Side-chain preferences of a nanobody modelled against a GFA family protein

The target is a GFA family protein from a Sphingomonadales bacterium, and the sequence used may represent a single domain. The site addressed by the binder, a 125-residue nanobody, combines strands, loops and a short helical stretch, with nonpolar side chains lying among charged ones.

Target sequence: MTVTKGRCQCRAIEYEFEGKPKWVMHCHCEDCRRAVSSAVATYIGVDIGQFRYLKGEPSIYESSPGVKRYFCATCGSPMAYAGARWPREVHLFHGTLEQPSRWPPTGHAYIAERVGWFDVHDDLPRFEKTARQRCAADEKGTARLSGC

Starting nanobody: QVQLVESGGGLVQAGGSLRLSCAASGRTRRITAMGWFRQAPGKEREFVAAIIVAIRNTYYADSVKGRFTISRDNAKNTVYLQMNSLKPEDTAVYYCAAARGTFDDVADPEEYNYWGQGTQVTVSS

Folding the sequences together gives this model.
């Protein structure tokens, strides 16, 4: 089983996940840009059964009902996102990976919210909302994502 | 194999507080949720509270919401149940439970793979 490791800047928080992530996406939406203070947020979605913290625990900011944003209280690094619509997933910020080239993104979510001067030159699919078939159209099987 | 050891039970007067602890040991890497159930004499085991390890989402039975708080110390692999404003109907044996993998209903005892031996909580009038 392949193991992927990540951490905050100061190493107070270290994590790992086993196996392949469920998805890897750039998200251009405003909430995601604010969450990382950057033009885009790149996420790695993993199942809760794949993931554990090896050292420390992030602090939580509950930005709205059912939405938790995880960060290191020591150094400020944004670590992860979890939403009530994805009860079995933790969405890690790609920049926390020890080896970031290992899991390249496969698409762009919320492309209409892209900052106009920020343009990634790639052939990846661009989605108006999420990449998942049922994010907006199928309430039961769909979760609004921050990095679908 | 995972072993769960509860502690902190006892006798307390109504309106009082107790804090239960449950230490997990062994192969804890795949534990995805930990929870508390309780069983009064002659009754079925009922859900009290649960926490999802990776994301720390918490869930409570309606009968304990606002009075009980579940929390977890990741470094010690220990889950706690803070029980405030205790009532005589809270009298039961309290069991710690742990699940591996995923589940549909954190309140369903059949979703849990490992169980402690229980600790008695008695609330007197």
């Amino acid at each position: 089983m392949t193991v992927t490791k990540g951490r905050c800047q100061c190493r107070a928080i270290e994590y790992e996940f086993e196996g392949k992530p469920k998805w890897v996406m750039h998200c251009h939406c405003e909430d995601c840009r604010r969450a990382v203070s950057s033009a885009v947020a790149t996420y790695i979605g993993v199942d809760i059964g794949q993931f554990r913290y090896l050292k420390g625990e992030p602090s939580i900011y509950e930005s709205s009902p059912g939405v938790k944003r995880y960060f290191c209280a020591t150094c400020g690094s944004p670590m992860a996102y979890a939403g009530a619509r994805w009860p079995r997933e933790v969405h890690l910020f790609h920049g926390t990976l020890e080896q970031p080239s290992r899991w390249p993104p496969t698409g762009h979510a919320y492309i209409a919210e892209r900052v106009g001067w920020f343009d990634v030159h790639d052939d990846l699919p661009r989605f108006e909302k999420t990449a998942r078939q049922r994010c907006a159209a199928d309430e039961k099987g769909t979760a609004r994502l921050s990095g679908c | 194999q995972v072993q769960l050891v509860e502690s902190g039970g006892g006798l307390v007067q109504a309106g009082g507080s107790l804090r239960l602890s449950c230490a997990a040991s062994g192969r804890t890497r795949r534990i995805t949720a930990m929870g508390w159930f309780r069983q009064a004499p002659g009754k079925e085991r009922e859900f009290v509270a649960a926490i999802i390890v990776a994301i720390r989402n918490t869930y409570y039975a309606d009968s304990v919401k606002g009075r009980f708080t579940i929390s977890r110390d990741n470094a010690k692999n220990t889950v706690y149940l803070q029980m405030n404003s205790l009532k005589p109907e809270d009298t039961a044996v309290y069991y710690c439970a742990a699940a591996r993998g995923t589940f549909d209903d954190v309140a369903d005892p059949e979703e849990y793979n490992y169980w402690g031996q229980g600790t008695q909580v008695t609330v007197s009038s």

Residues are numbered sequentially along each chain, without an antibody numbering scheme. All structures and statements about binding come from computed interfaces, and none has been checked by experiment. Each round alters the current lead, meaning the best design so far, and is judged against it.

1. The swap D104R, in CDR3, is predicted to diminish binding. The nanobody's Asp104 forms a salt bridge with target Arg88, and with arginine in its place the model finds no reliable binding arrangement. Turning an attractive charge pair into a repulsive one is the likely cause, and the starting design remains the lead.

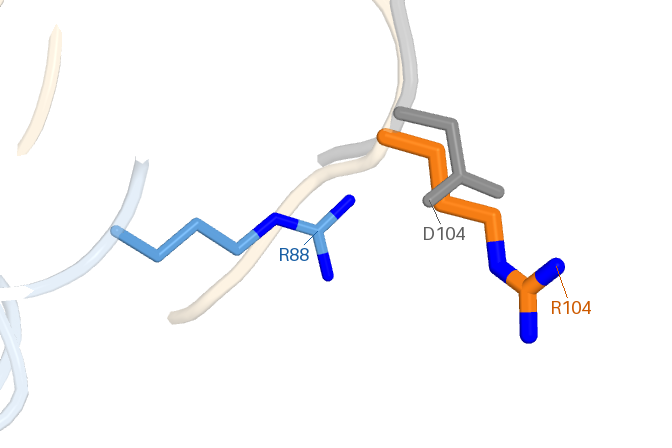
The D104R swap beside target Arg88, with the old side chain in gray, the new one in orange and the target in blue. Dashes in these pictures mark polar contacts in a single prediction; the text goes by what most predictions agree on, which may be fewer bonds.

2. T32S, in CDR1, leaves predicted binding about the same. Thr32 only grazes target Ile48 and Gly49, and serine, which keeps the hydroxyl but lacks the methyl group, grazes Gly49 alone. So marginal a contact apparently matters little here, and threonine is retained.

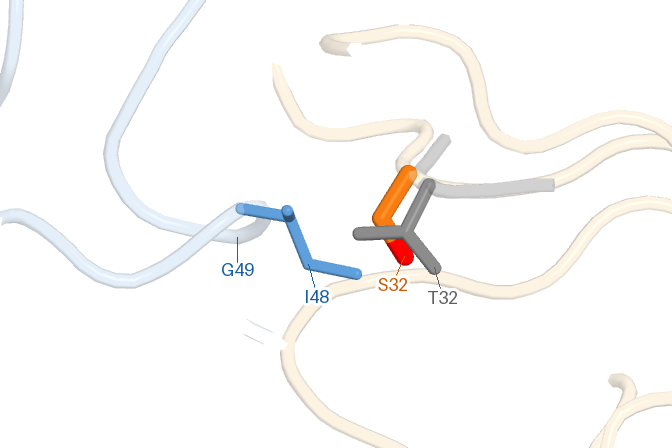
The T32S swap with target Ile48 and Gly49.

3. With I52S in CDR2, the nanobody is predicted to bind far worse. Its Ile52 rests against target Ile48, whereas the serine variant cannot be placed on the target with confidence. A small polar side chain probably fails to cover this nonpolar surface, and the swap is dropped.

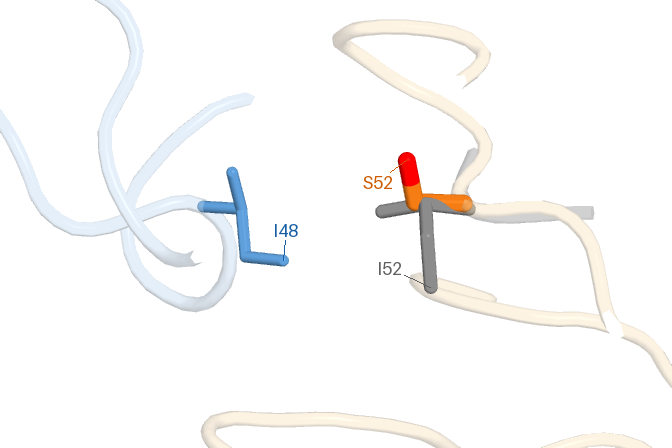
The I52S swap near target Ile48.

4. I52D is predicted to bind worse and is also discarded. The packing against target Ile48 again gives way to an uncertain complex, plausibly because a carboxylate is costly to bury against hydrocarbon. The contacts do not explain why the loss is smaller than with serine.

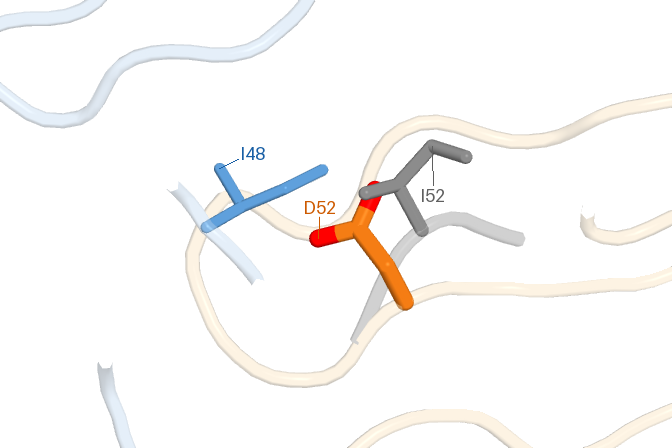
The I52D swap near target Ile48.

5. A third substitution here, I52M, is predicted to diminish binding sharply. Methionine is nonpolar, yet it too yields no dependable model of the complex. Taken together, the three variants suggest that contact with target Ile48 depends on the compact, branched shape of isoleucine as well as its hydrophobicity. Ile52 stays.

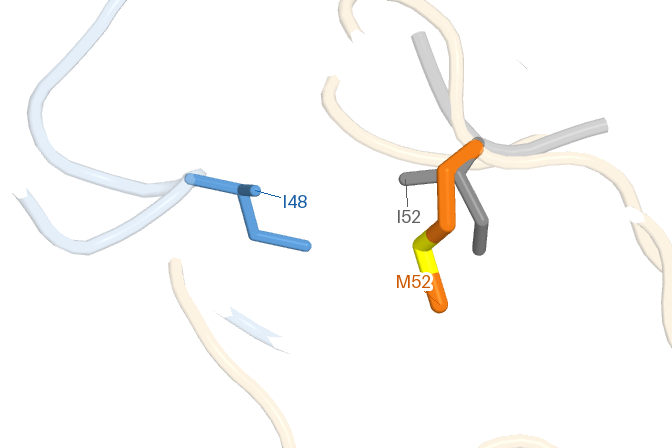
The I52M swap near target Ile48.

6. R56N, also in CDR2, is predicted to bind much worse. Arg56 lies along target Glu57 and Ile60, its side chain hydrogen-bonds to the backbone of Pro58, and its own backbone bonds to Lys68. With asparagine, the binding geometry is unresolved. The amide can donate hydrogen bonds but probably lacks the necessary reach, and it is not adopted.

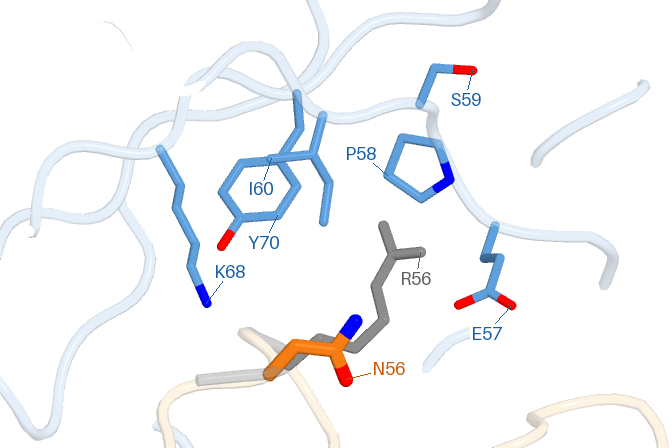
The R56N swap among target Glu57, Pro58, Ile60 and Lys68.

7. A large predicted loss of binding follows R56T, which is rejected. The nanobody again has no well-defined position on the target. Threonine is short and branches near the backbone, so it seems unable to lie along target Glu57 and Ile60 while also reaching Pro58.

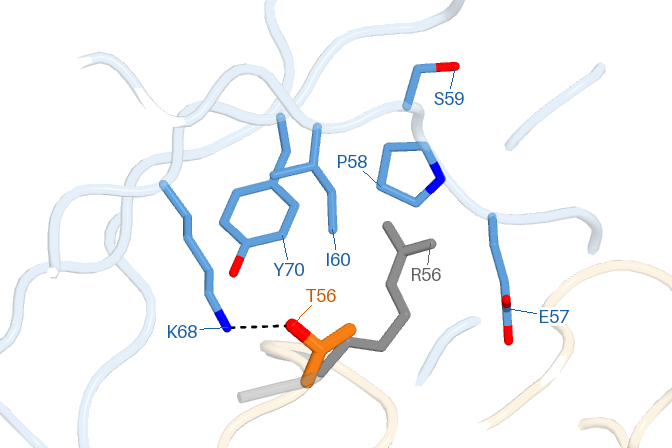
The R56T swap among target Glu57, Pro58, Ile60 and Lys68.

8. The R56L variant is predicted to bind far worse, with no trustworthy complex emerging. Leucine might mimic the hydrocarbon stem of arginine against target Ile60, but it has no side-chain donor for the backbone of Pro58. Nonpolar packing alone appears insufficient, and the lead is unchanged.

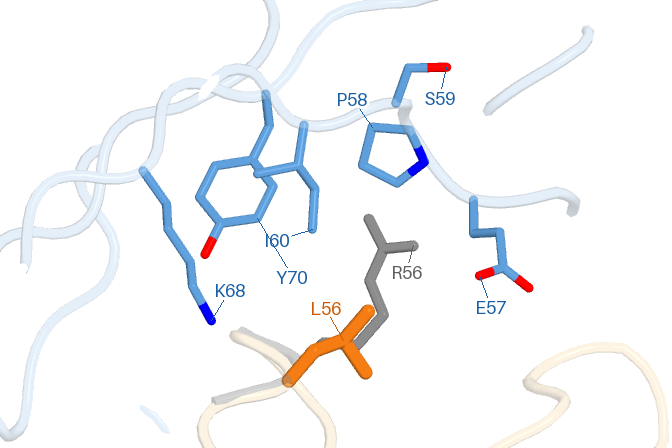
The R56L swap among target Glu57, Pro58, Ile60 and Lys68.

9. R56F is predicted to diminish binding greatly and is set aside. An aromatic ring supplies bulk, yet the placement of the nanobody remains uncertain. All four replacements suggest that this position needs arginine's combination of length, flexibility and a positive, hydrogen-bonding tip beside target Glu57 and Pro58.

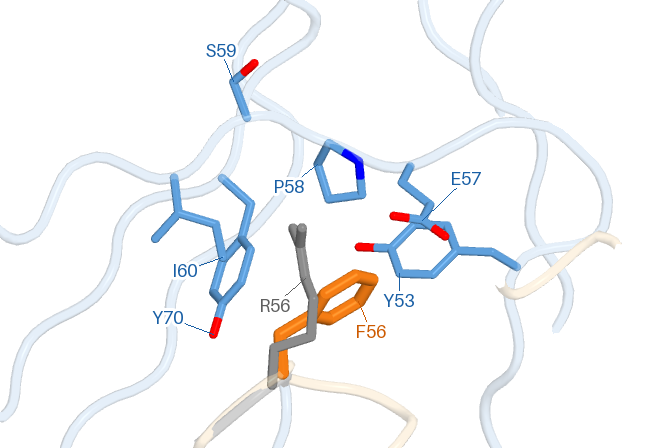
The R56F swap among target Tyr53, Glu57, Pro58, Ile60 and Tyr70.

10. At the next CDR2 position, N57D is predicted to bind worse. The nanobody's Asn57 hydrogen-bonds to target Lys68, and the aspartate variant gives no convincing arrangement of the two proteins. A negative charge might be expected to suit a lysine, so this contact does not explain the result. Asparagine is kept.

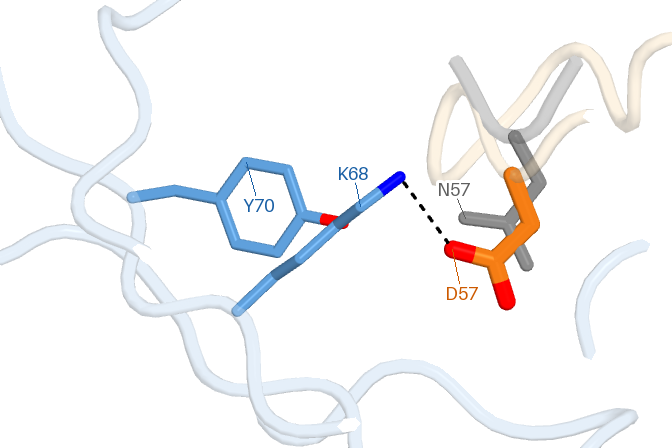
The N57D swap with target Lys68 and Tyr70.

11. The pair R30L/I55F, spanning CDR1 and CDR2, is predicted to diminish binding severely. In the lead, Arg30 forms a salt bridge with target Glu18, while Ile55 nestles against Ile48, Ala82 and Val90 and bonds through its backbone to Tyr70. The variant cannot be positioned reliably and is abandoned. Leucine removes a charge pair and phenylalanine may crowd the nonpolar patch, but their effects cannot be separated.

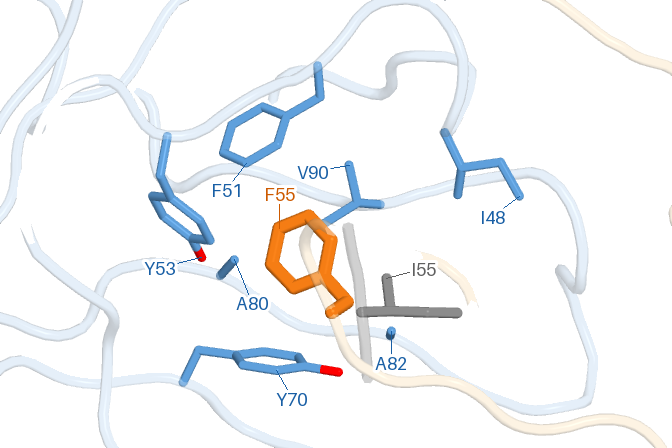
The I55F swap among target Ile48, Phe51, Tyr70, Ala82 and Val90.

12. V106L, in CDR3, is predicted to boost binding, and the variant becomes the current lead. Neither valine nor leucine makes a persistent contact with the target at this stage, so direct contacts do not account for the gain. The longer side chain may influence how the loop sits, although this is conjecture.

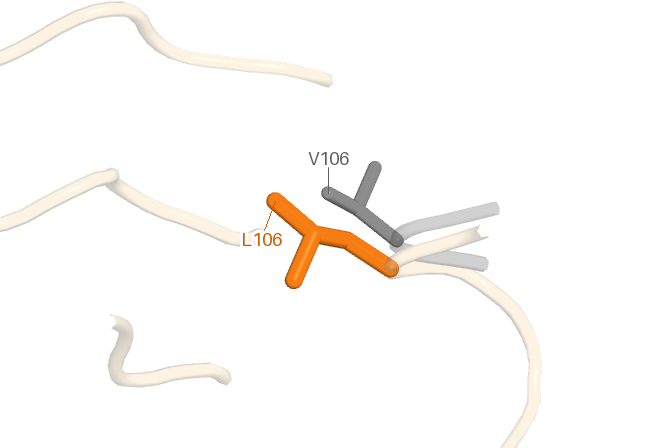
The V106L swap, with no target residue close enough to be drawn.

13. Combining R29H/R56Y gives a design predicted to bind far worse than the new lead. Arg29, in CDR1, forms a salt bridge with target Glu16, and it packs against and makes a backbone hydrogen bond with target Arg52 despite their like charges. Arg56 holds its contacts around target Pro58. Without these arginines no credible complex is found, and neither swap is kept. The loss is consistent with the earlier Arg56 variants and reveals little about His29 itself.

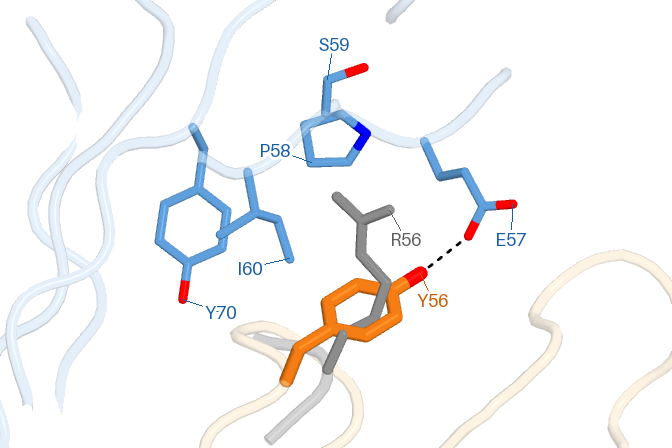
The R56Y swap among target Glu57, Pro58, Ile60 and Tyr70.

14. With F103P in CDR3, the nanobody is predicted to bind better, and this design takes over as the current lead. Phe103 leans on target Ile48 and makes a backbone hydrogen bond to Arg88, of which proline preserves only the bond. Elsewhere, the nanobody's Thr32 now packs against target Ile48, and its Ile52 and Leu106 both meet target Leu145. Proline restricts backbone motion and takes up less room, which may let the loops settle against these nonpolar residues.

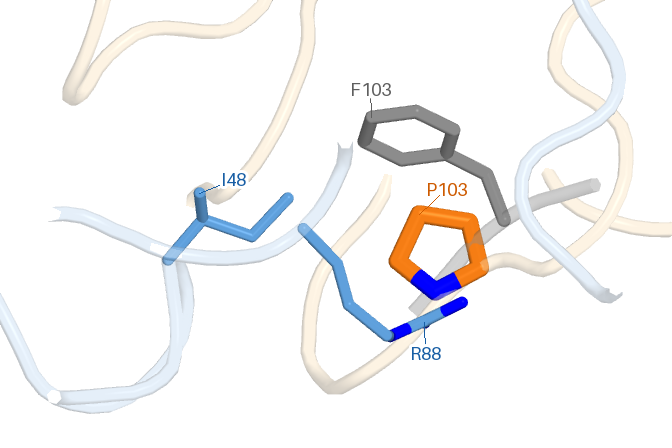
The F103P swap with target Ile48 and Arg88.

15. R30E/R56H is predicted to diminish binding and is not carried forward. Glu30 has no lasting target contact, where Arg30 paired with Glu18. His56 still touches target Ile60 but gives up the bonds to Pro58 and Lys68, along with the packing and salt bridge that Arg56 makes with Glu57 in the current lead. The nanobody's Ile55 gains contact with target Tyr70, while its Arg29 leaves target Arg52 and its Ile52 leaves Leu145. The lost polar interactions probably explain the decline, though neither swap can be blamed alone.

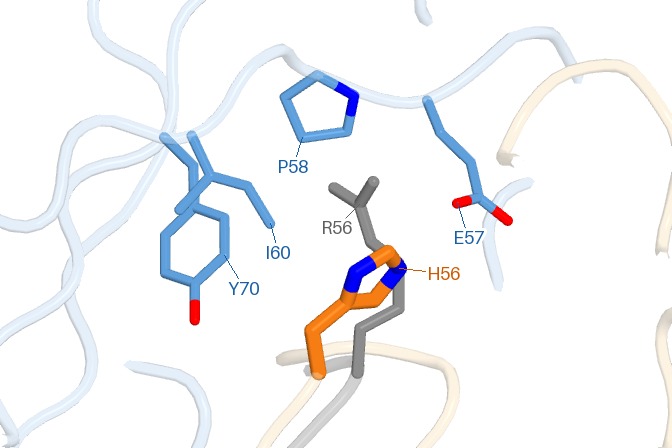
The R56H swap among target Glu57, Pro58, Ile60 and Tyr70.

16. The double swap I55L/T102S, in CDR2 and CDR3, is predicted to boost binding and is carried forward. Leu55 keeps the packing on target Ile48 and Val90 and the backbone bond to Tyr70, and it exchanges contact with Ala82 for packing on Tyr70 and Glu89. Ser102 preserves the backbone bond to target Arg88 and adds a hydrogen bond to Asp47. Meanwhile the nanobody's Arg30 approaches the like-charged target Arg52, its Arg29 stops packing on that residue, and its Ala54 leaves Ile48. Better nonpolar fit, the new hydrogen bond or both could underlie the gain.

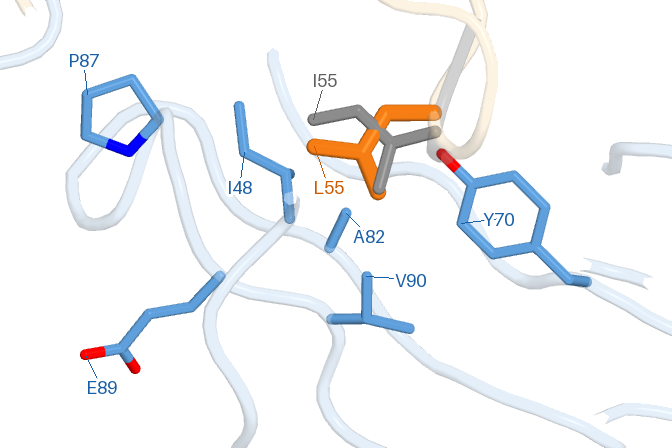
The I55L swap among target Ile48, Tyr70, Ala82, Glu89 and Val90.

The best design overall carries I55L/T102S/F103P/V106L. It is predicted to bind far better than the starting nanobody, and its interface is modelled with confidence.

Final nanobody: QVQLVESGGGLVQAGGSLRLSCAASGRTRRITAMGWFRQAPGKEREFVAAIIVALRNTYYADSVKGRFTISRDNAKNTVYLQMNSLKPEDTAVYYCAAARGSPDDLADPEEYNYWGQGTQVTVSS

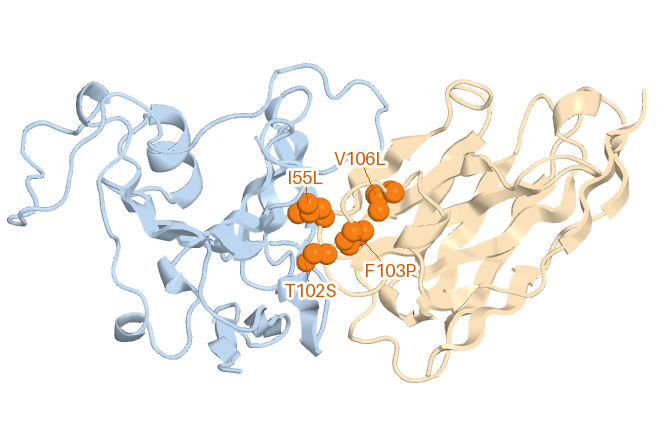
The final complex, with the target in pale blue, the nanobody in pale orange and side chains that differ from the start as orange spheres.

The predictions favor a binder whose CDR2 covers the nonpolar patch around target Ile48, Tyr70 and Val90 with branched aliphatic side chains, here Ile52 and Leu55. Beside these, they favor arginine at position 56, reaching target Glu57, Pro58 and Ile60, and a neutral asparagine at 57 for target Lys68. In CDR1, Arg30 complements target Glu18, although it is never tested alone, and position 32 tolerates serine or threonine in the starting design.

In CDR3, the favored arrangement has Ser102 bonding to target Asp47, a rigid Pro103, and an acidic Asp104 facing target Arg88. The final model also engages the target's C-terminal loop, with Asp105 pairing with its Arg144, Leu106 and Tyr59 resting on its Ala143 and Leu145, and framework Phe47 touching its Ala143. Of these four nanobody positions, only 106 is varied. The predictions argue against a positive charge at 104, a negative charge at 57, polar or unbranched replacements for Ile52, and any of the tested substitutes for Arg56.